Researcher: The target is an ACT domain-containing protein from Alphaproteobacteria.

Target sequence: MSAATATEPSTSSPSFRRFHAPEQPRPVVHALDAPVWCYGVSADPSPGLLPRVLEFVAKRGLVPLVVHASRCVERDAHGIEDTLSVDLQVDGLDPDAARHVGNCLGEIVGVRHVAMSRRG

Starting minibinder: SPVLKETTTELEGFVIKSLLKKKTPRVQEFDLELYEKKEDGSEEIVGLAEVTIEKNEDGKKLAKVENFEGIKQSPKYQRVFKSFIRRFIKNN

Co-folded model of the target and the binder:
Amino acid sequence: MSAATATEPSTSSPSFRRFHAPEQPRPVVHALDAPVWCYGVSADPSPGLLPRVLEFVAKRGLVPLVVHASRCVERDAHGIEDTLSVDLQVDGLDPDAARHVGNCLGEIVGVRHVAMSRRG
Amino acid sequence: SPVLKETTTELEGFVIKSLLKKKTPRVQEFDLELYEKKEDGSEEIVGLAEVTIEKNEDGKKLAKVENFEGIKQSPKYQRVFKSFIRRFIKNN
Repeated sequence: MSAATATEPSTSSPSFRRFHAPEQPRPVVHALDAPVWCYGVSADPSPGLLPRVLEFVAKRGLVPLVVHASRCVERDAHGIEDTLSVDLQVDGLDPDAARHVGNCLGEIVGVRHVAMSRRG
Repeated sequence: SPVLKETTTELEGFVIKSLLKKKTPRVQEFDLELYEKKEDGSEEIVGLAEVTIEKNEDGKKLAKVENFEGIKQSPKYQRVFKSFIRRFIKNN
């Protein structure tokens, strides 16, 4: 998971804005500001969980940039926890649609919670 | 916003400070500070993030995470942060 701010992107200096070239028909936003939405889905480890998540994504016409799933077994003070984690990265969504996708992922049977972030 | 509550958690040689900024029945907003413990006992800040946890009417949680400098620069810090966030959402 990642979030970008002032010092990490290759923006070595704020004094050189990538917009200096005269590209007038539109702001040069898509290539520089095209957001990727990252979803961390934490869920019950059941055989149908991952297929349901992927089917939801497909039904919305989305082809993710990244799908990564892992099963984590951890012991904590309350016992043993077994979690299916699904990392989805998708583009092509405006912020309202991205939030809606996050809410819908959380409603899938077996999902415990969803974390979303924007990667710029 | 004033800090309503501060919680400190140690994880894998790191210290995470969670600063609760807002709490309603459905929304909690936090600032997180990630520190790495050094061998001399000092703590170095290595990451900052903002997290909003929202609960829907069914009690399901959506966490919106905005990462700032530091956390994105190293796979080590990213792994620690992801591990913390999973537990953090569960516990809040």

Modeller: None of these binders has been made or assayed; all structures and binding effects are predictions.

Researcher: The first round is E54W. The binder's E54 forms a salt bridge with target R99. What does tryptophan do?

Modeller: It is predicted to bind far worse, and no reliable pose emerges. Trading a complementary charge for a bulky ring is the likely cause. The starting design remains the template.

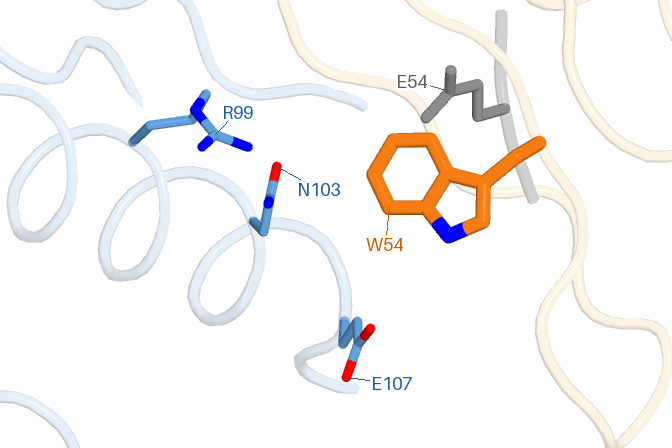
E54W near target R99, N103 and E107, with the old side chain gray, the new one orange and target residues blue. Throughout, dashed lines are the polar contacts of just the one model drawn; the description keeps to bonds found in a majority of the models.

Researcher: What about S83R, at a helix position with no stable target contact?

Modeller: That is expected to help, and it joins the template. The binder shifts and R83 forms a salt bridge with target E74, which serine presumably lacks the reach and charge to engage.

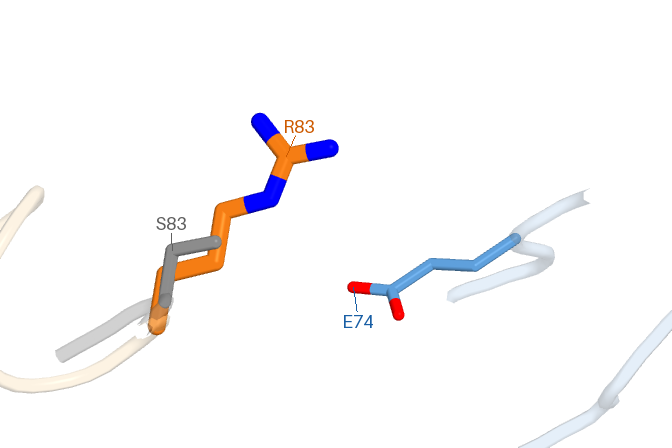
S83R beside target E74.

Researcher: On the same helix, K90 rests against target E81 and pairs with its charge. How does K90R fare?

Modeller: It ranks about the same, so K90 stays. In a shifted pose, arginine bridges both target D76 and E81, and binder R86 meets target S42. Either positive side chain seems sufficient.

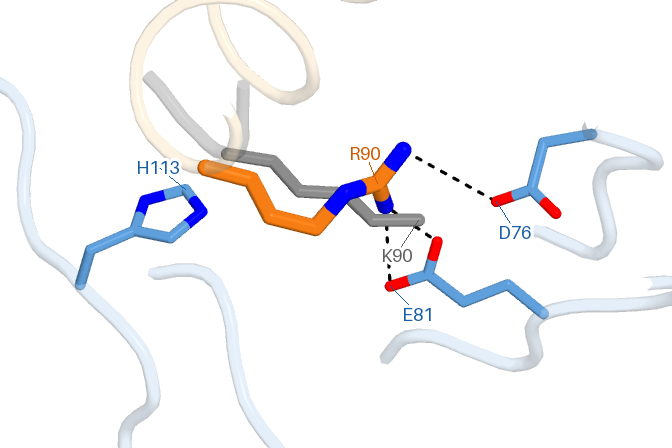
K90R with target D76, E81 and H113.

Researcher: And V15T with I89L? V15 has no lasting target contact, while I89, on the helix, lies against target H113 and A115.

Modeller: The pair is predicted to bind worse and is dropped. T15 gains no contact and L89 keeps the same partners, but binder R87 loses its salt bridge to target E74. Leucine's shape may nudge the helix, though the two effects can't be separated.

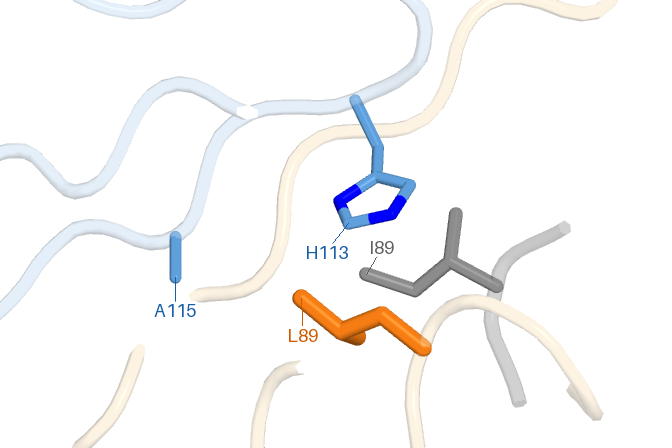
I89L against target H113 and A115.

Researcher: K64, on the binder's fifth strand, touches target M116 and sits near target R99. What happens with K64I?

Modeller: It is predicted to bind far more tightly and becomes the template. The pose adjusts, with isoleucine against both R99 and M116. It probably removes repulsion between positive charges while offering a nonpolar surface to methionine and the arginine's carbon chain.

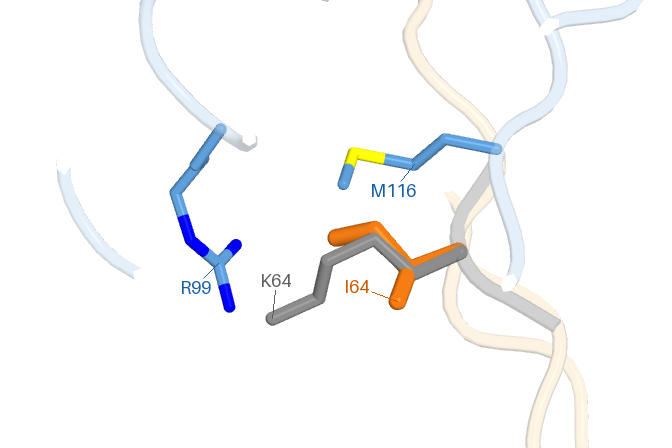
K64I with target R99 and M116.

Researcher: On that strand, K61 makes a backbone hydrogen bond with the backbone of target V114. What about K61L?

Modeller: It is expected to hurt, so lysine stays. The binder moves, L61 only grazes target H113 and V114, and binder F68 leaves target S117. Strand pairing seems to loosen, though the contacts don't explain why this side chain affects a backbone bond.

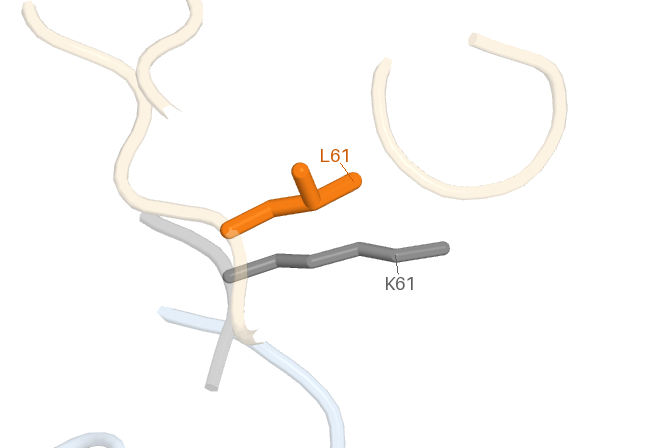
K61L, with no target residue near enough to show.

Researcher: Next come two loop mutations, F68I and K72R. F68 leans on target S117, and K72 has no regular partner.

Modeller: Together they rank higher, and both are kept. In the new pose I68 hardly reaches S117, while R72 hydrogen-bonds to the backbone of target R118 and lies against R119. Binder I89 also gains contact with target A115. Arginine's broad, hydrogen-bonding tip may explain the gain, but neither mutation is assessed alone.

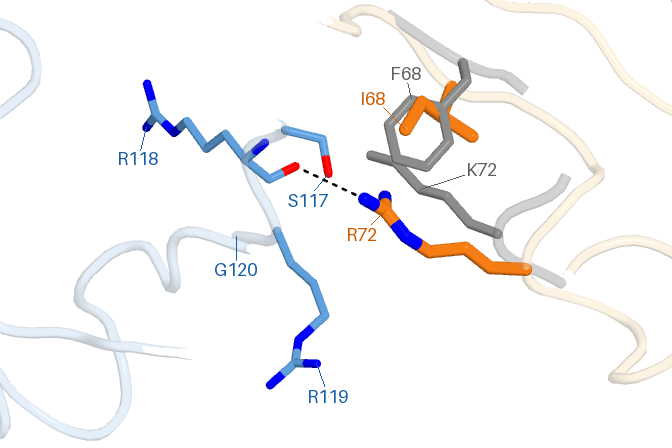
K72R and F68I near target S117, R118, R119 and G120.

Researcher: What of I64R with R83Y? I64 contacts target R99 and M116, and R83 pairs with target E74.

Modeller: This variant is predicted to bind more weakly, so the template stands. R64 keeps both partners, Y83 touches E74 without a salt bridge, and binder R87 pairs with target D76 as the pose moves. Returning positive charge beside R99 and losing it beside E74 could both contribute.

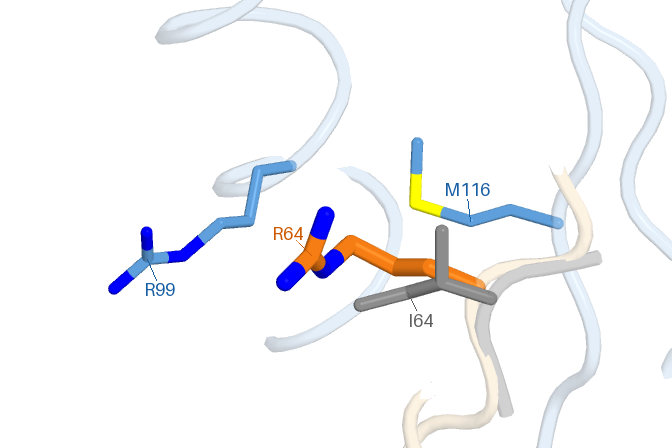
I64R beside target R99 and M116.

Researcher: And V65S with R86Y? V65 pairs backbone to backbone with target M116, while R86 forms a salt bridge with target E74.

Modeller: They rank far lower and are set aside. S65 keeps the backbone bond. Y86 gives up E74, resting on target S42 and H113 and hydrogen-bonding to E81 and T83, while the shifted binder's K60 bonds to target G106's backbone. Lost charge or serine's weaker preference for strands might outweigh these additions.

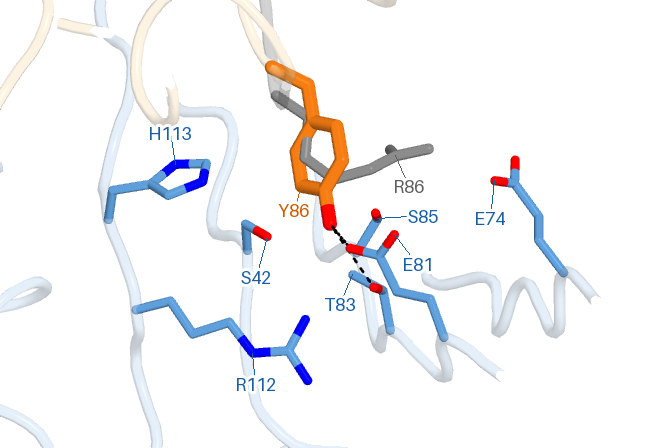
R86Y among target S42, E74, E81, T83 and H113.

Researcher: Suppose K61L comes with R86L, changing the residues that bond to target V114 and E74, respectively?

Modeller: That is predicted to be very harmful, and neither is kept. The pose changes: L61 only brushes target H113 and V114, L86 meets target G40, and binder R72 loses its bond to target R118. K61L alone ranks lower on an earlier template, so it probably contributes; R86L's share is uncertain.

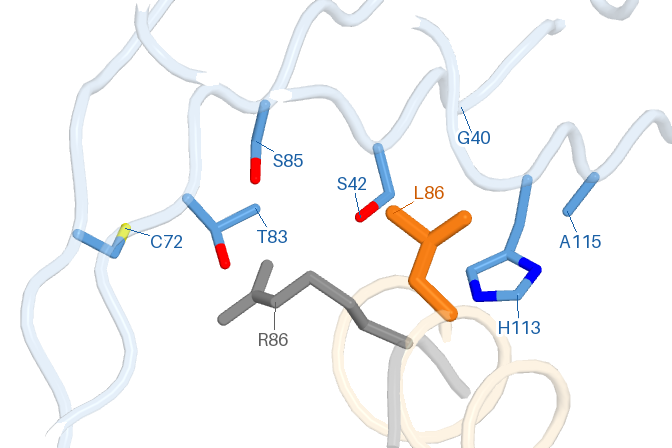
R86L near target G40, S42, H113 and A115.

Researcher: How about K60H with I64P? K60 hydrogen-bonds to target V111's backbone, and I64 sits against target R99 and M116.

Modeller: The pair is predicted to bind far worse and is discarded, with no dependable pose to inspect. Proline is a plausible culprit because it distorts strands, but histidine may matter too.

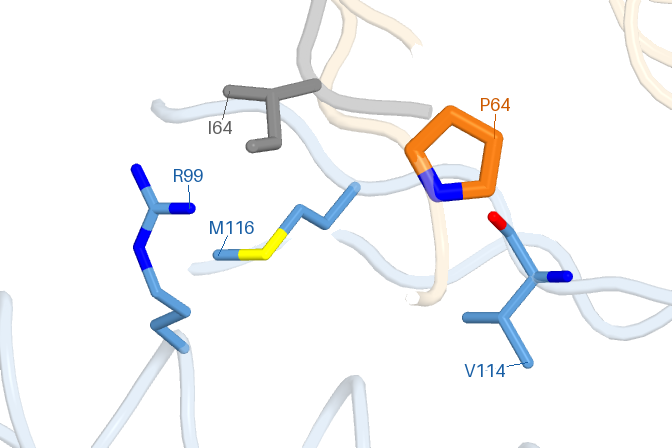
I64P laid onto the earlier design's pose, with target R99, V114 and M116.

Researcher: This round combines D58K and V65I. D58 is in a loop near target E107, and V65 bonds to target M116's backbone.

Modeller: The combination is predicted to bind better and becomes the template. K58 just brushes E107 and I65 retains the backbone bond, although binder I89 loses touch with target A115. Relief of repulsion between two acids is plausible, and isoleucine suits strands, but the credit can't be divided.

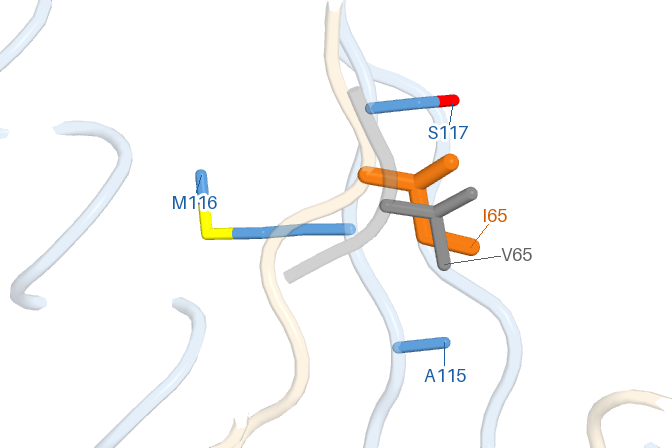
V65I alongside target A115, M116 and S117.

Researcher: Does E69R matter? That loop residue has no consistent target contact.

Modeller: It is predicted to be harmless but no help, so E69 stays. Arginine finds no stable partner either, which probably explains the indifference to charge.

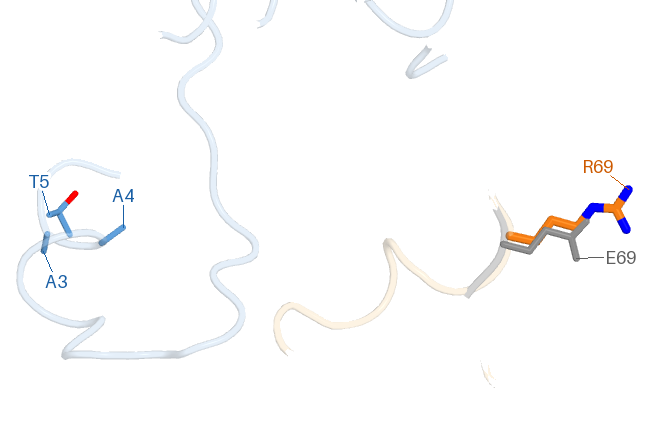
E69R with target A3, A4 and T5.

Researcher: What about A63S with R72G? A63 bonds to the backbones of target V114 and M116 and touches A115. R72 now hydrogen-bonds to target S117 and lies against R119.

Modeller: They are expected to hurt badly, and the template is unchanged. S63 keeps alanine's contacts, but G72 holds none. The binder shifts, losing the links from its K61, I64 and R83 to target V114, R99 and E74, respectively. Glycine may remove an anchor and loosen the loop, or serine may fit poorly against A115.

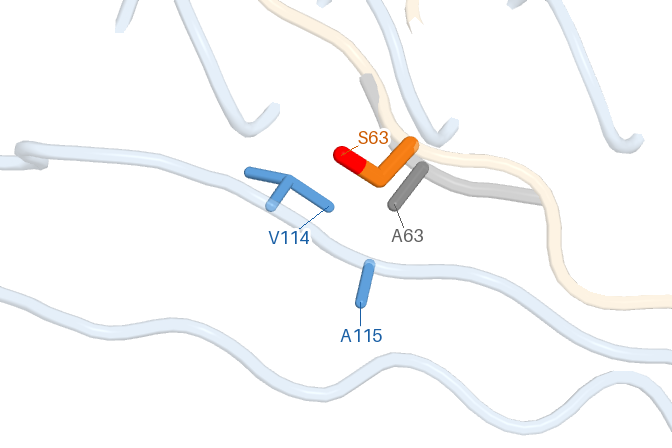
A63S beside target V114 and A115.

Researcher: And R86Q alone? R86 now touches target S42, pairs with E74 and has a backbone hydrogen bond to H113.

Modeller: It ranks about level, so R86 is retained. Glutamine keeps the H113 bond and adds one to target S85. The salt bridge therefore seems replaceable, and its loss alone is unlikely to explain the tyrosine and leucine rounds.

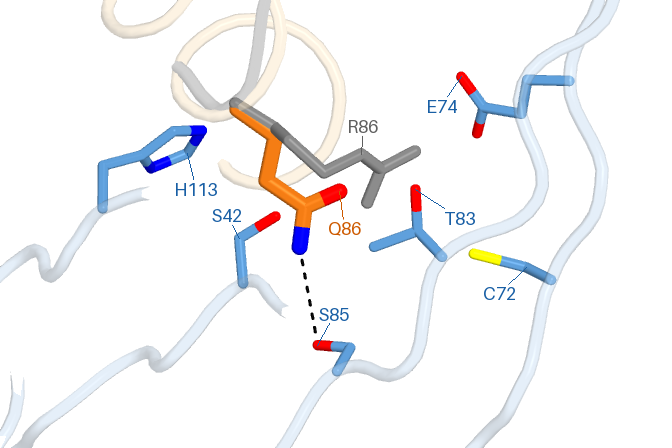
R86Q among target S42, E74, S85 and H113.

Researcher: What does I45M do, at a fourth-strand position with no persistent target contact?

Modeller: Predicted binding is essentially unchanged, and I45 stays. Methionine doesn't engage the target either, so the swap probably leaves the interface alone.

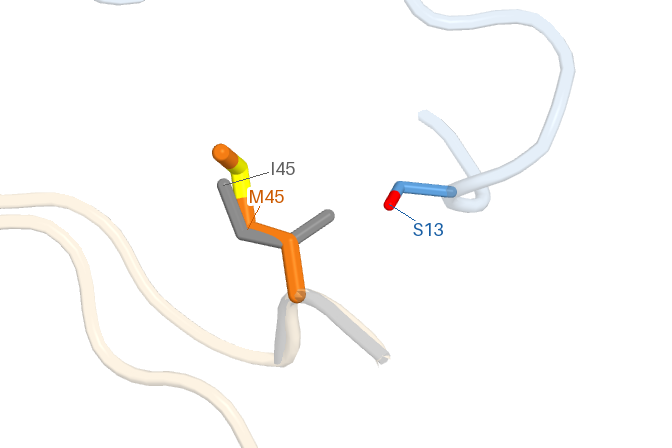
I45M near target S13, with the old binder laid onto the new pose.

Researcher: Back on the fifth strand, L62 nestles against target G102, V114 and M116. How does L62V do?

Modeller: It is predicted to bind more weakly, so leucine stays. Valine contacts only M116 and is apparently too short to span this nonpolar patch.

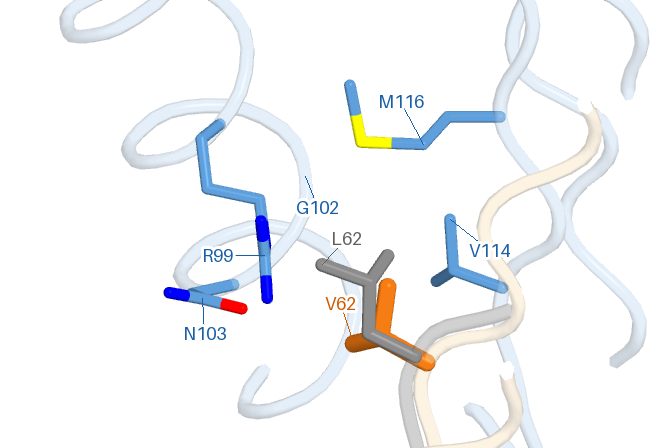
L62V with target G102, V114 and M116.

Researcher: And I65W, where isoleucine pairs with target M116's backbone?

Modeller: It ranks far lower and is not kept. Tryptophan preserves that bond and touches target S117, but the pose moves and binder K82 loses its salt bridge to target D87. The large ring may push the helix out of position.

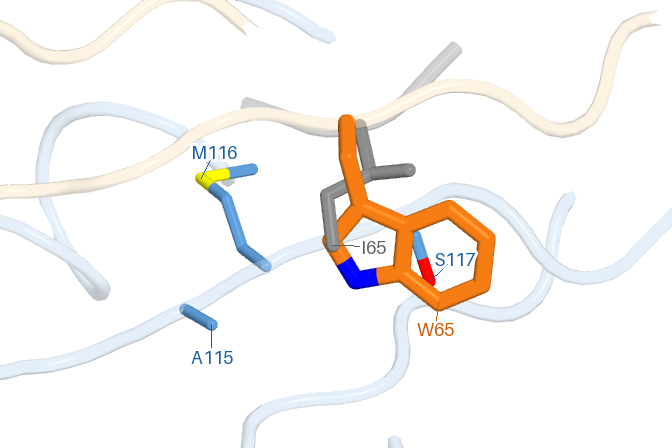
I65W beside target A115, M116 and S117.

Researcher: Which design ranks highest overall?

Modeller: The one carrying D58K, K64I, V65I, F68I, K72R and S83R. It is predicted to bind far better than the start, with a confidently modelled interface.

Its sequence: SPVLKETTTELEGFVIKSLLKKKTPRVQEFDLELYEKKEDGSEEIVGLAEVTIEKNEKGKKLAIIENIEGIRQSPKYQRVFKRFIRRFIKNN

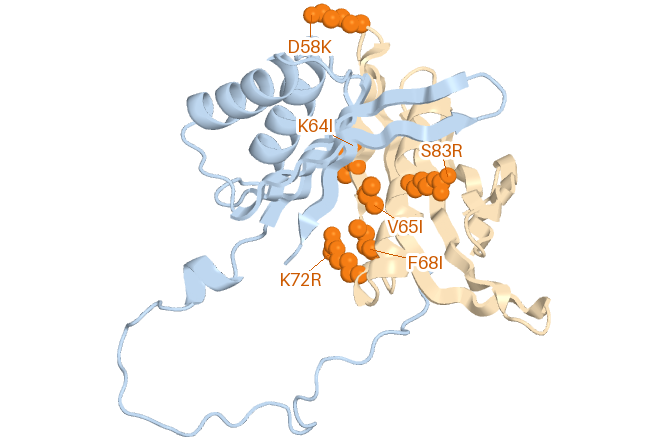
The final complex, with the target pale blue, the binder pale orange and side chains that differ from the start as orange spheres.

Researcher: So what does this target want from a binder?

Modeller: The predictions favor a strand whose backbone at binder positions 61, 63 and 65 pairs with target V114 and M116. They prefer lysine over leucine at 61, leucine's reach at 62, and nonpolar isoleucine at 64. Paired mutations suggest, less firmly, small alanine at 63, branched isoleucine or valine at 65, and arginine at 72 to reach target S117 and R119.

Around that strand, they favor complementary charges: an acid at binder 54 for target R99, and positive helix residues at 82, 83 and 90 for target D87, E74 and E81. Binder 86 accepts polar arginine or glutamine, and isoleucine at 89 rests on target H113.

They argue against tryptophan at binder 54 or 65, positive charge beside target R99, and probably proline within the strand or an acid near target E107. Extra contacts alone don't reliably improve predicted binding.